# Substitutions in a minibinder against a DUF2849 domain-containing protein

The starting design is an 86-residue minibinder that lays its third and fourth helices against the target, a DUF2849 domain-containing protein from Paracoccaceae. All structures and effects on binding described here are computed, not measured.

Target sequence: MSDPVYKIVTANALTSGDVVYLTGSDDWSPEIVEAEFIDDAEHAESRLVAAQRQTHLVVGPYLADVTITANGPVPVTRREALRASGPSIAFGAESASRPTAIAAE

Starting design: SREEELRLKNIRKDIATLKKMKQVAKRGGKEAVLEMEKLIEEIKDPRLKRLMAKYVAAVKKDLSKRSFRDLITYIKVFMMIKELQQ

In silico complex, binder last:
């Protein structure tokens, strides 16, 4: 018995380079839990096409797969999981760097 | 422990609320939006409450069958998350 897999649309924010996820409200969030989870292939493709038109907001939108855990959605592939998690991704987007920006708090 | 009992109670309450929202969303229409808005106020997890409010507001702007279908999928995902947290 396999766990259900959902499609999400992910990209990088044009200005910040941050990893972002298309939400059901047609905006972009850095939090994968806010992503629109899509279980229909035609709908997923339609959402990707819509994202590709937002060239003023994001770069390189594509579909990724997630499974659902007690801690929320988790990307199926290791590449996407690393992209979605960890301080290195946060640190790569400097203003979101954990020690300098977050440590001030 | 008392903290664990409260956590489980709130998880169970939120699962029950999400189940009601799913059934209401299956009916569709503006009435369903109004009912879901009331149910959102019963959600104990403040982040879940904010997420549900965001997605119900999106459906309020577009009452199509597709919009309700997409919301139902979102509700099912969060029911699954909460069930795994028990």
């Amino acid at each position: 018995m396999s766990d259900p897999v959902y499609k999400i649309v992910t990209a990088n924010a044009l200005t910040s380079g941050d990893v972002v996820y298309l939400t059901g409200s047609d905006d972009w969030s850095p939090e994968i839990v806010e992503a629109e989870f899509i279980d229909d292939a035609e709908h997923a493709e339609s959402r990707l096409v819509a994202a590709q038109r937002q060239t003023h907001l994001v770069v390189g939108p594509y579909l990724a797969d997630v499974t659902i855990t007690a801690n929320g959605p988790v990307p199926v592939t290791r590449r996407e999981a690393l992209r979605a998690s960890g301080p290195s991704i946060a640190f790569g987007a400097e203003s979101a760097s954990r020690p300098t920006a977050i440590a001030a708090e | 422990s008392r903290e664990e009992e409260l956590r489980l109670k709130n998880i169970r309450k939120d699962i029950a609320t999400l189940k009601k929202m799913k059934q209401v969303a299956k009916r569709g229409g503006k009435e369903a939006v109004l009912e879901m808005e009331k149910l959102i106020e019963e959600i104990k997890d403040p982040r879940l409450k904010r997420l549900m409010a965001k997605y119900v507001a999106a459906v309020k702007k577009d009452l199509s069958k597709r919009s309700f279908r997409d919301l139902i999928t979102y509700i099912k995902v969060f029911m699954m998350i909460k069930e795994l947290q028990q």

Helix 4 supplies most of the nonpolar contact. Binder residues T73, Y74, V77 and F78 cover target Y6, V33 and F37, while binder M80, I81, L84 and Q85 continue over target P4, I68, T69, A70 and G72. Earlier in this helix, binder R66 and D70 hydrogen bond to target H43. Helix 3 meets a more polar, acidic surface through binder R47, L51, K54 and Y55.

Every substitution is in the binder. Each trial is built on and compared with the baseline, the best design up to that point.

## Trial 1: Y74L

Y74L, in helix 4, is predicted to be strongly deleterious. The tyrosine rests against target F37 and hydrogen bonds to the backbone of target V33. Leucine still reaches F37 but has no hydroxyl, suggesting that nonpolar contact alone is insufficient here. The starting design remains the baseline.

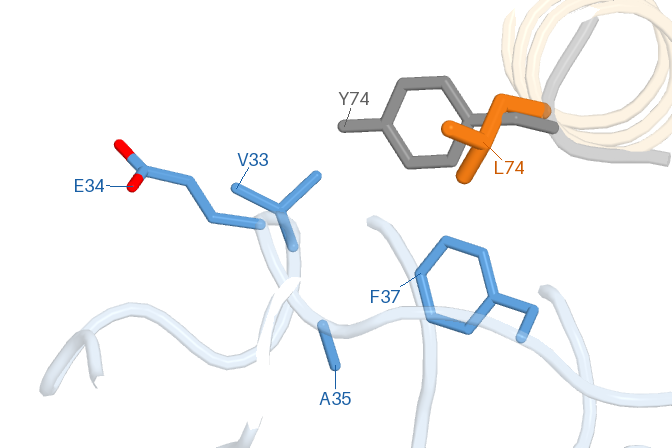
Y74L, with the old side chain in gray, the new one in orange, and target V33, E34, A35 and F37 in blue. Here and below, any dashes link polar atoms that lie close in one sampled model; the text counts only contacts that most of the models share.

## Trial 2: R47I

R47I, in helix 3, is predicted to be neutral. Arginine forms a salt bridge with target E31, whereas isoleucine makes no lasting contact. The bridge appears to contribute little, as is common for ion pairs that compete with water. The substitution is not kept.

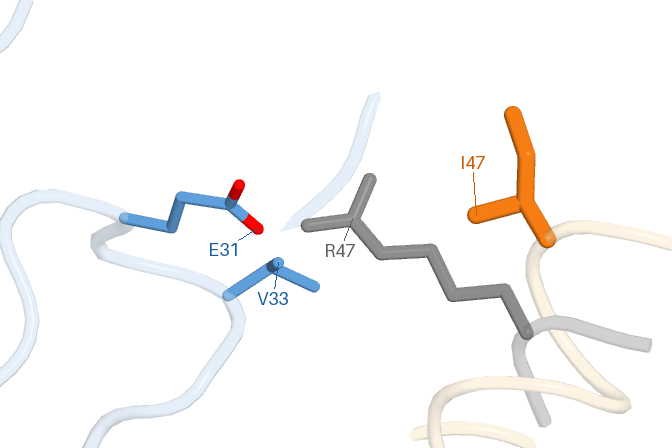
R47I beside target E31 and V33.

## Trial 3: Y74M

With Y74M, predicted affinity is lower. Methionine lies against target E36 and F37 but gives up the hydrogen bond to the target V33 backbone. Its longer, flexible chain may explain why it costs less than leucine does. Tyrosine stays.

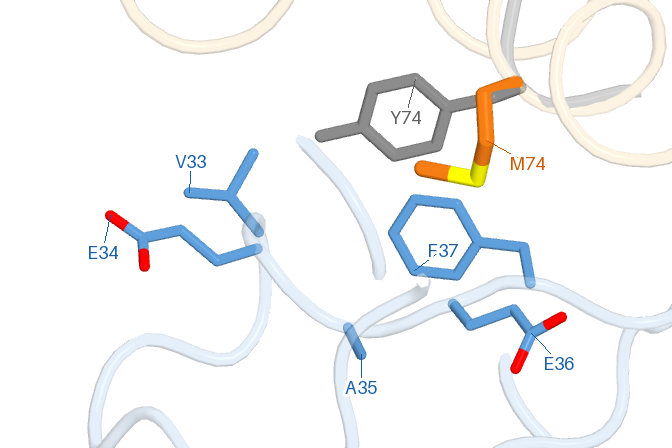
Y74M with target residues V33 through F37.

## Trial 4: T73W

Predicted affinity falls sharply with T73W in helix 4. The small threonine sits against target Y6, and with tryptophan in its place the binder has no reliably modelled position on the target. The indole is plausibly too bulky for the available space. The baseline is unchanged.

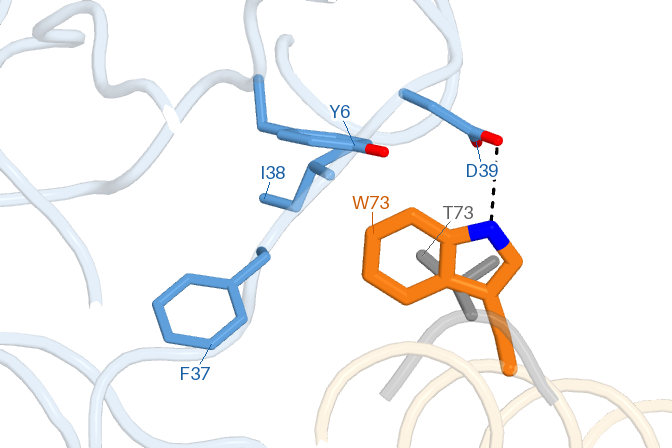
T73W near target Y6, F37, I38 and D39.

## Trial 5: L84V

L84V, near the end of helix 4, gives much lower predicted affinity. Leucine contacts target loop residues T69 and A70, but the variant's binding mode is uncertain. Valine is shorter and branches at the β-carbon, so it may both fall short of the loop and suit the helix less well. Leucine is retained.

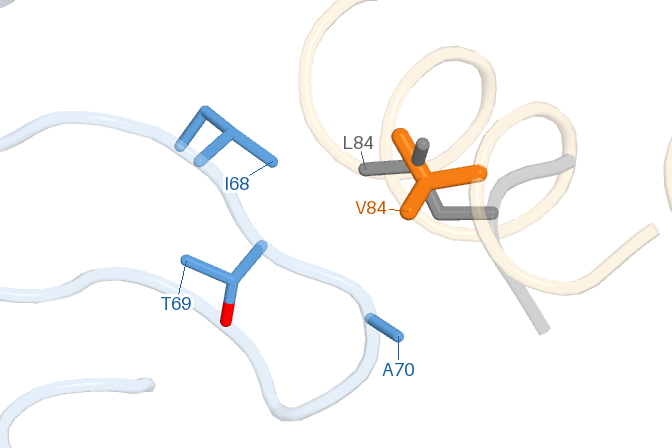
L84V opposite target I68, T69 and A70.

## Trial 6: V77M

V77M, in helix 4, is predicted to be highly deleterious. Valine nestles among target Y6, F37 and I68, whereas the methionine variant cannot be placed with confidence. A likely reading is that this hydrophobic cluster has room only for a compact side chain. The variant is set aside.

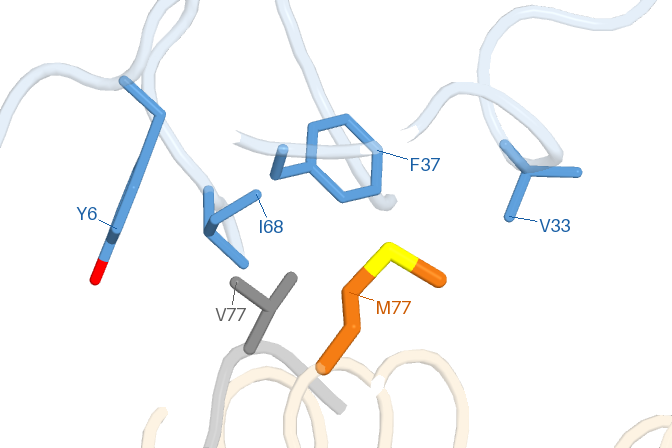
V77M among target Y6, V33, F37 and I68.

## Trial 7: R47D

R47D is predicted to be strongly beneficial. The salt bridge to target E31 disappears, and aspartate finds no stable partner. Elsewhere, binder A58 settles against target S25 and binder R66 against target H43, while binder F78 loosens from target V33.

Removing arginine cannot be the whole reason, since R47I is predicted to be neutral. The binder may seat itself a little differently, but the contacts at position 47 do not explain the gain. R47D enters the baseline.

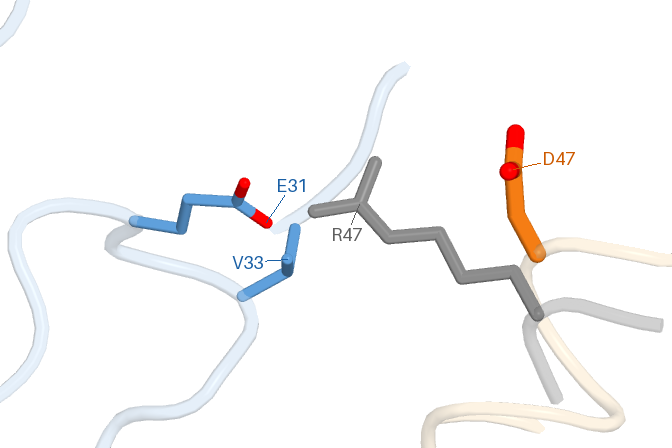
R47D beside target E31 and V33.

## Trial 8: K54H

K54H, in helix 3, lowers predicted affinity. In the current baseline, lysine forms a salt bridge with target E34, while histidine only grazes target S25. Being shorter and mostly uncharged, histidine is probably a poorer partner for this acidic surface. Lysine is kept.

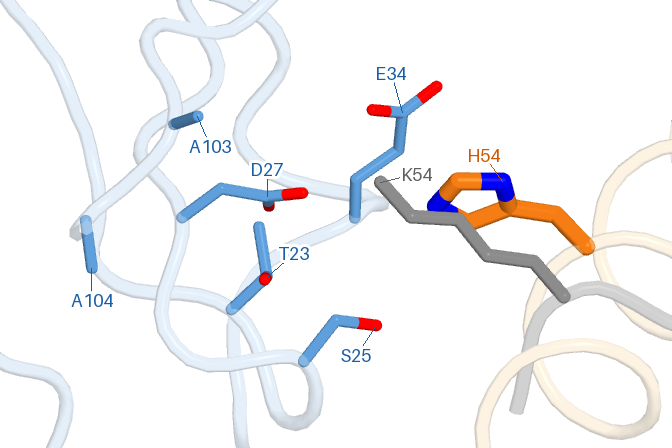
K54H with target residues including T23, S25, D27 and E34.

## Trial 9: F78M

Predicted affinity is higher with F78M in helix 4. Both side chains make only marginal contact with target V33 and F37, and the differences arise elsewhere. Binder K54 gains contact with target T23 and S25, and binder Y55 gains a hydrogen bond to the target G24 backbone, although binder M80 leaves target Y6. Replacing a rigid ring with a flexible chain may let the helices settle more comfortably. The baseline now carries R47D and F78M.

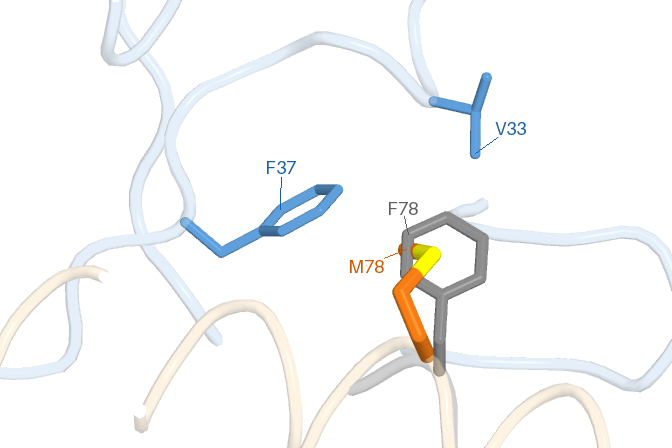
F78M next to target V33 and F37.

## Trial 10: Y74K

Y74K is predicted to be deleterious. Tyrosine's interactions with target V33 and F37 give way to contact with target E34 and a hydrogen bond to the target A35 backbone. The binder shifts, gaining some contacts, but target E34 loses its salt bridge with binder R50 and its packing with binder L51. The new backbone bond apparently does not make up for the tyrosine's ring and hydroxyl. The baseline stands.

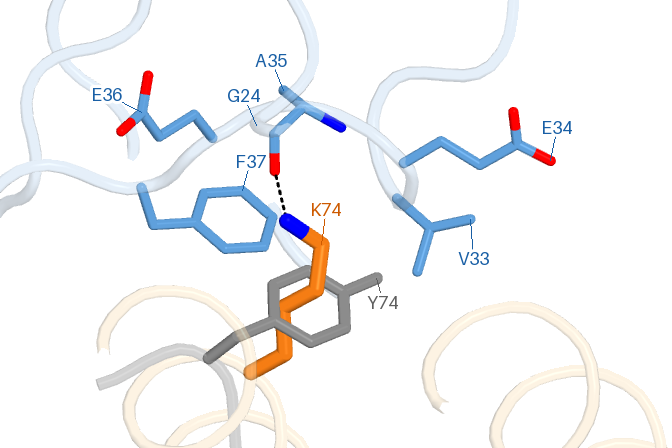
Y74K with target G24 and residues V33 through F37.

## Trial 11: K54Q, T73Y and Y74L

Together, K54Q, T73Y and Y74L give far lower predicted affinity. No dependable bound arrangement emerges, so explanations rest on the baseline contacts. Glutamine cannot reproduce the salt bridges from binder K54 to target D27 and E34, tyrosine at position 73 may crowd target Y6, and leucine cannot hydrogen bond to target V33. Y74L is unfavorable alone in trial 1, but the shares of this loss cannot be separated. None is carried forward.

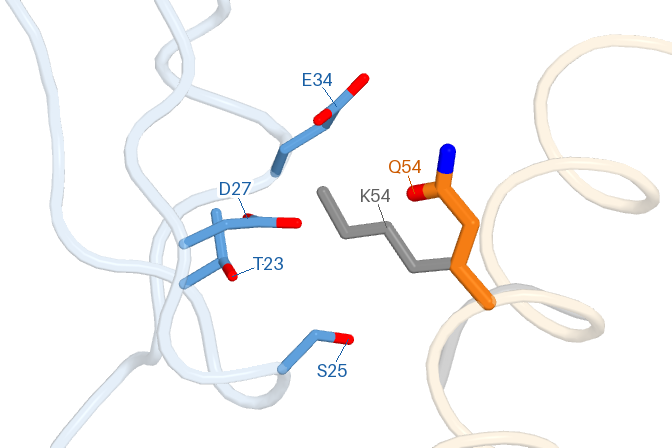
K54Q, with the variant superimposed on the earlier design's pose, near target T23, S25, D27 and E34.

## Trial 12: D70Q

D70Q, in helix 4, leaves predicted affinity about the same. Aspartate holds a negative charge close to target E36, whereas glutamine hydrogen bonds to E36 and lies against it and target G24. Binder M80 also regains target Y6. These gains may be offset in helix 3, where binder K54 loses contact with target S25 and binder Y55 loses a hydrogen bond to the target E36 backbone. The baseline does not change.

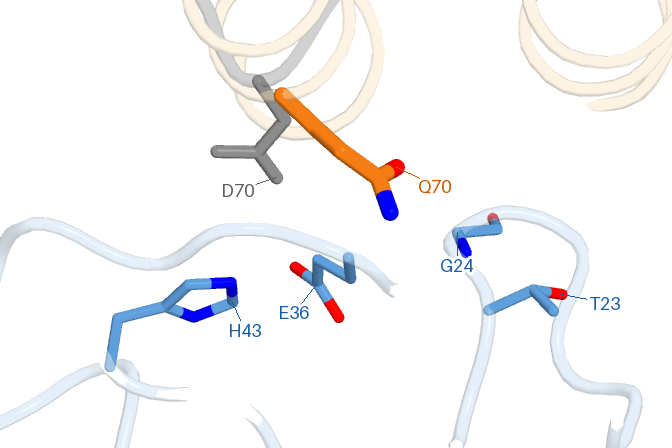
D70Q with target T23, G24, E36 and H43.

## Trial 13: Q23E, D47R and D70Q

The combination of Q23E, D47R and D70Q is predicted to be beneficial. Binder position 23, in helix 1, has no persistent target contact before or after, and neither does position 47. Binder Q70 replaces the like-charge approach to target E36 with a hydrogen bond, bonds to the target F37 backbone, and rests against target E36 and H43. Binder T73 gains contact with target F37, while binder K54 and Y55 lose some interactions.

Position 70 shows the clearest local change, yet D70Q alone is predicted to be neutral, and D47R reverses an earlier gain. The improvement therefore belongs to the set. The new baseline differs from the start by Q23E, D70Q and F78M.

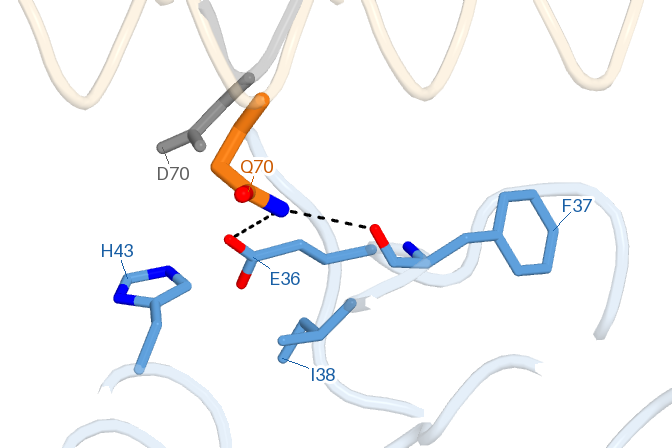
D70Q with target E36, F37, I38 and H43.

## Trial 14: V77I, M80V and L84F

Predicted affinity is much lower when V77I, M80V and L84F are combined in helix 4. Isoleucine keeps valine's contacts with target Y6, F37 and I68. Valine at position 80 retains target I68 but loses P4 and Y6, and phenylalanine at position 84 retains target T69 and A70 but loses I68. Binder Q70 also loses its bond to the target F37 backbone, although binder Y55 gains backbone hydrogen bonds. Thinner hydrophobic coverage is a plausible cause, but no single substitution can be blamed. All three are dropped.

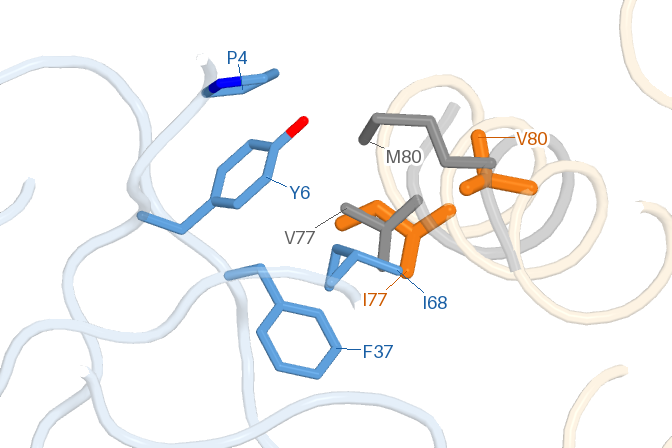
V77I and M80V against target P4, Y6, F37 and I68.

## Trial 15: Q70H

Q70H is predicted to be strongly deleterious. Histidine touches target G24 and E36 but lacks glutamine's hydrogen bonds to target E36 and the F37 backbone. Nearby, binder R66 loses its salt bridge with target D40 and its contact with target H43. The flexible amide seems to meet a hydrogen-bonding geometry that the ring cannot. Glutamine stays.

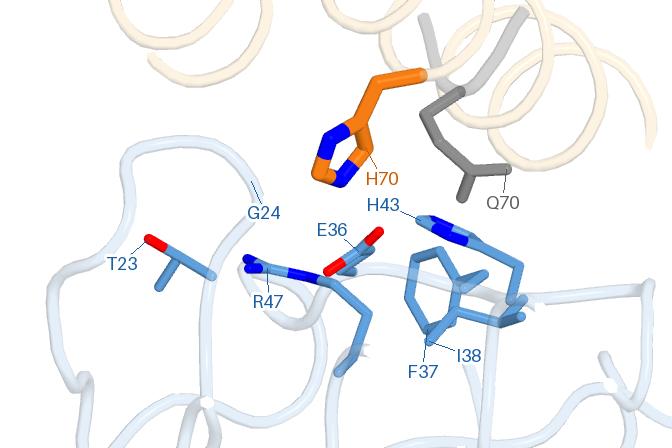
Q70H with target residues including G24, E36, F37 and H43.

## Trial 16: A58T, Y74F and Q85D

Combining A58T, Y74F and Q85D greatly reduces predicted affinity. The variant has no well-defined placement on the target. Threonine adds bulk where binder A58 meets target S25, phenylalanine lacks the hydroxyl that bonds to target V33, and aspartate is unlikely to preserve the bond from binder Q85 to the target A70 backbone. The result agrees with the other substitutions at position 74 but does not isolate the role of the hydroxyl. The baseline is retained.

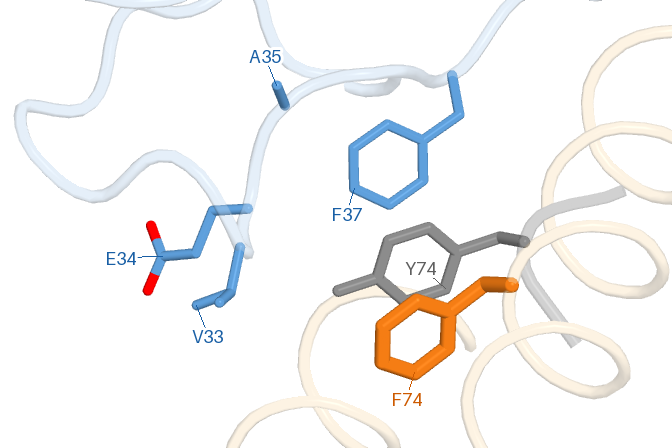
Y74F near target V33, E34, A35 and F37.

## Trial 17: L51I, A58L and R66S

L51I and A58L in helix 3, together with R66S in helix 4, are predicted to be highly deleterious. Isoleucine keeps contact with target E34 but loses V33, while leucine at position 58 still meets target S25. Serine gives up both the salt bridge to target D40 and the contact with target H43, and binder Q70 loses its hold on H43 and the F37 backbone. Weakening of this polar network may contribute, though the effects are not separable. None is adopted.

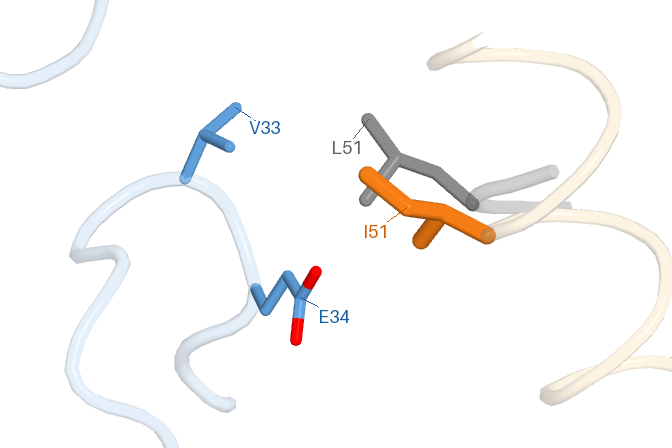
L51I beside target V33 and E34.

## Trial 18: M78F

M78F restores the starting residue, and predicted affinity is far lower. Methionine in this baseline lies against target V33, whereas phenylalanine only brushes V33 and F37. Binder Y55 gains backbone hydrogen bonds, but binder R66 loses its bridge to target D40, and binder Q70 loses its interactions with target F37 and H43. Consistent with trial 9, position 78 seems to influence how the rest of the interface sits. Methionine is kept.

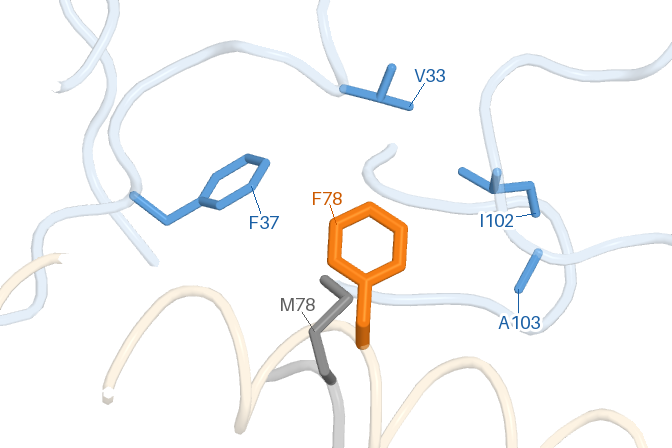
M78F with target V33, F37, I102 and A103.

## The final design

The best design overall is that of trial 13, which carries Q23E, D70Q and F78M and has arginine restored at position 47. Its predicted affinity is much higher than that of the starting design, and its interface is modelled with confidence.

Final design: SREEELRLKNIRKDIATLKKMKEVAKRGGKEAVLEMEKLIEEIKDPRLKRLMAKYVAAVKKDLSKRSFRQLITYIKVMMMIKELQQ

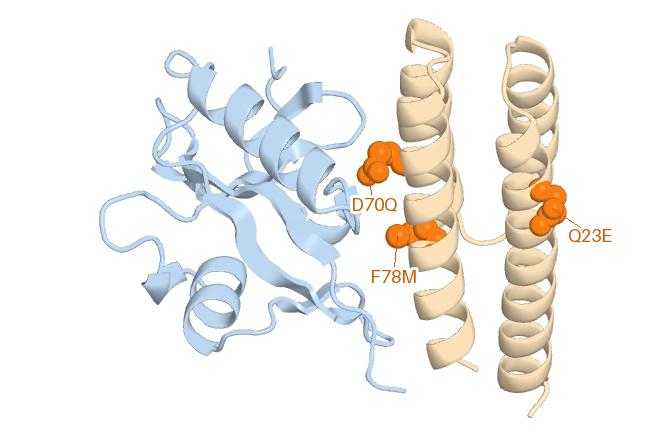
The final complex, with the target in pale blue, the binder in pale orange, and side chains that differ from the start as orange spheres.

## What this target wants from a binder

The predictions favor a closely fitted helix 4 across target Y6, V33, F37 and I68. Binder position 74 is best as tyrosine, which pairs ring packing with a backbone hydrogen bond. Positions 73 and 77 suit compact threonine and valine, and position 78 prefers methionine to phenylalanine. Leucine at 84 reaches the target loop at T69 and A70. Methionine at 80 extends coverage to target P4, although it is varied only in combination.

Along the acidic part of the site, the predictions favor long polar side chains: binder K54 toward target D27 and E34, binder Q70 toward target E36 and the F37 backbone, and, less certainly, binder R66 toward target D40. The advantage of glutamine over aspartate at 70 appears to depend on the surrounding sequence, and the salt bridge from position 47 seems dispensable.

The computed results argue against bulk at binder positions 73 and 77, a shorter side chain at 84, histidine at 54 or 70, and replacing the tyrosine at 74.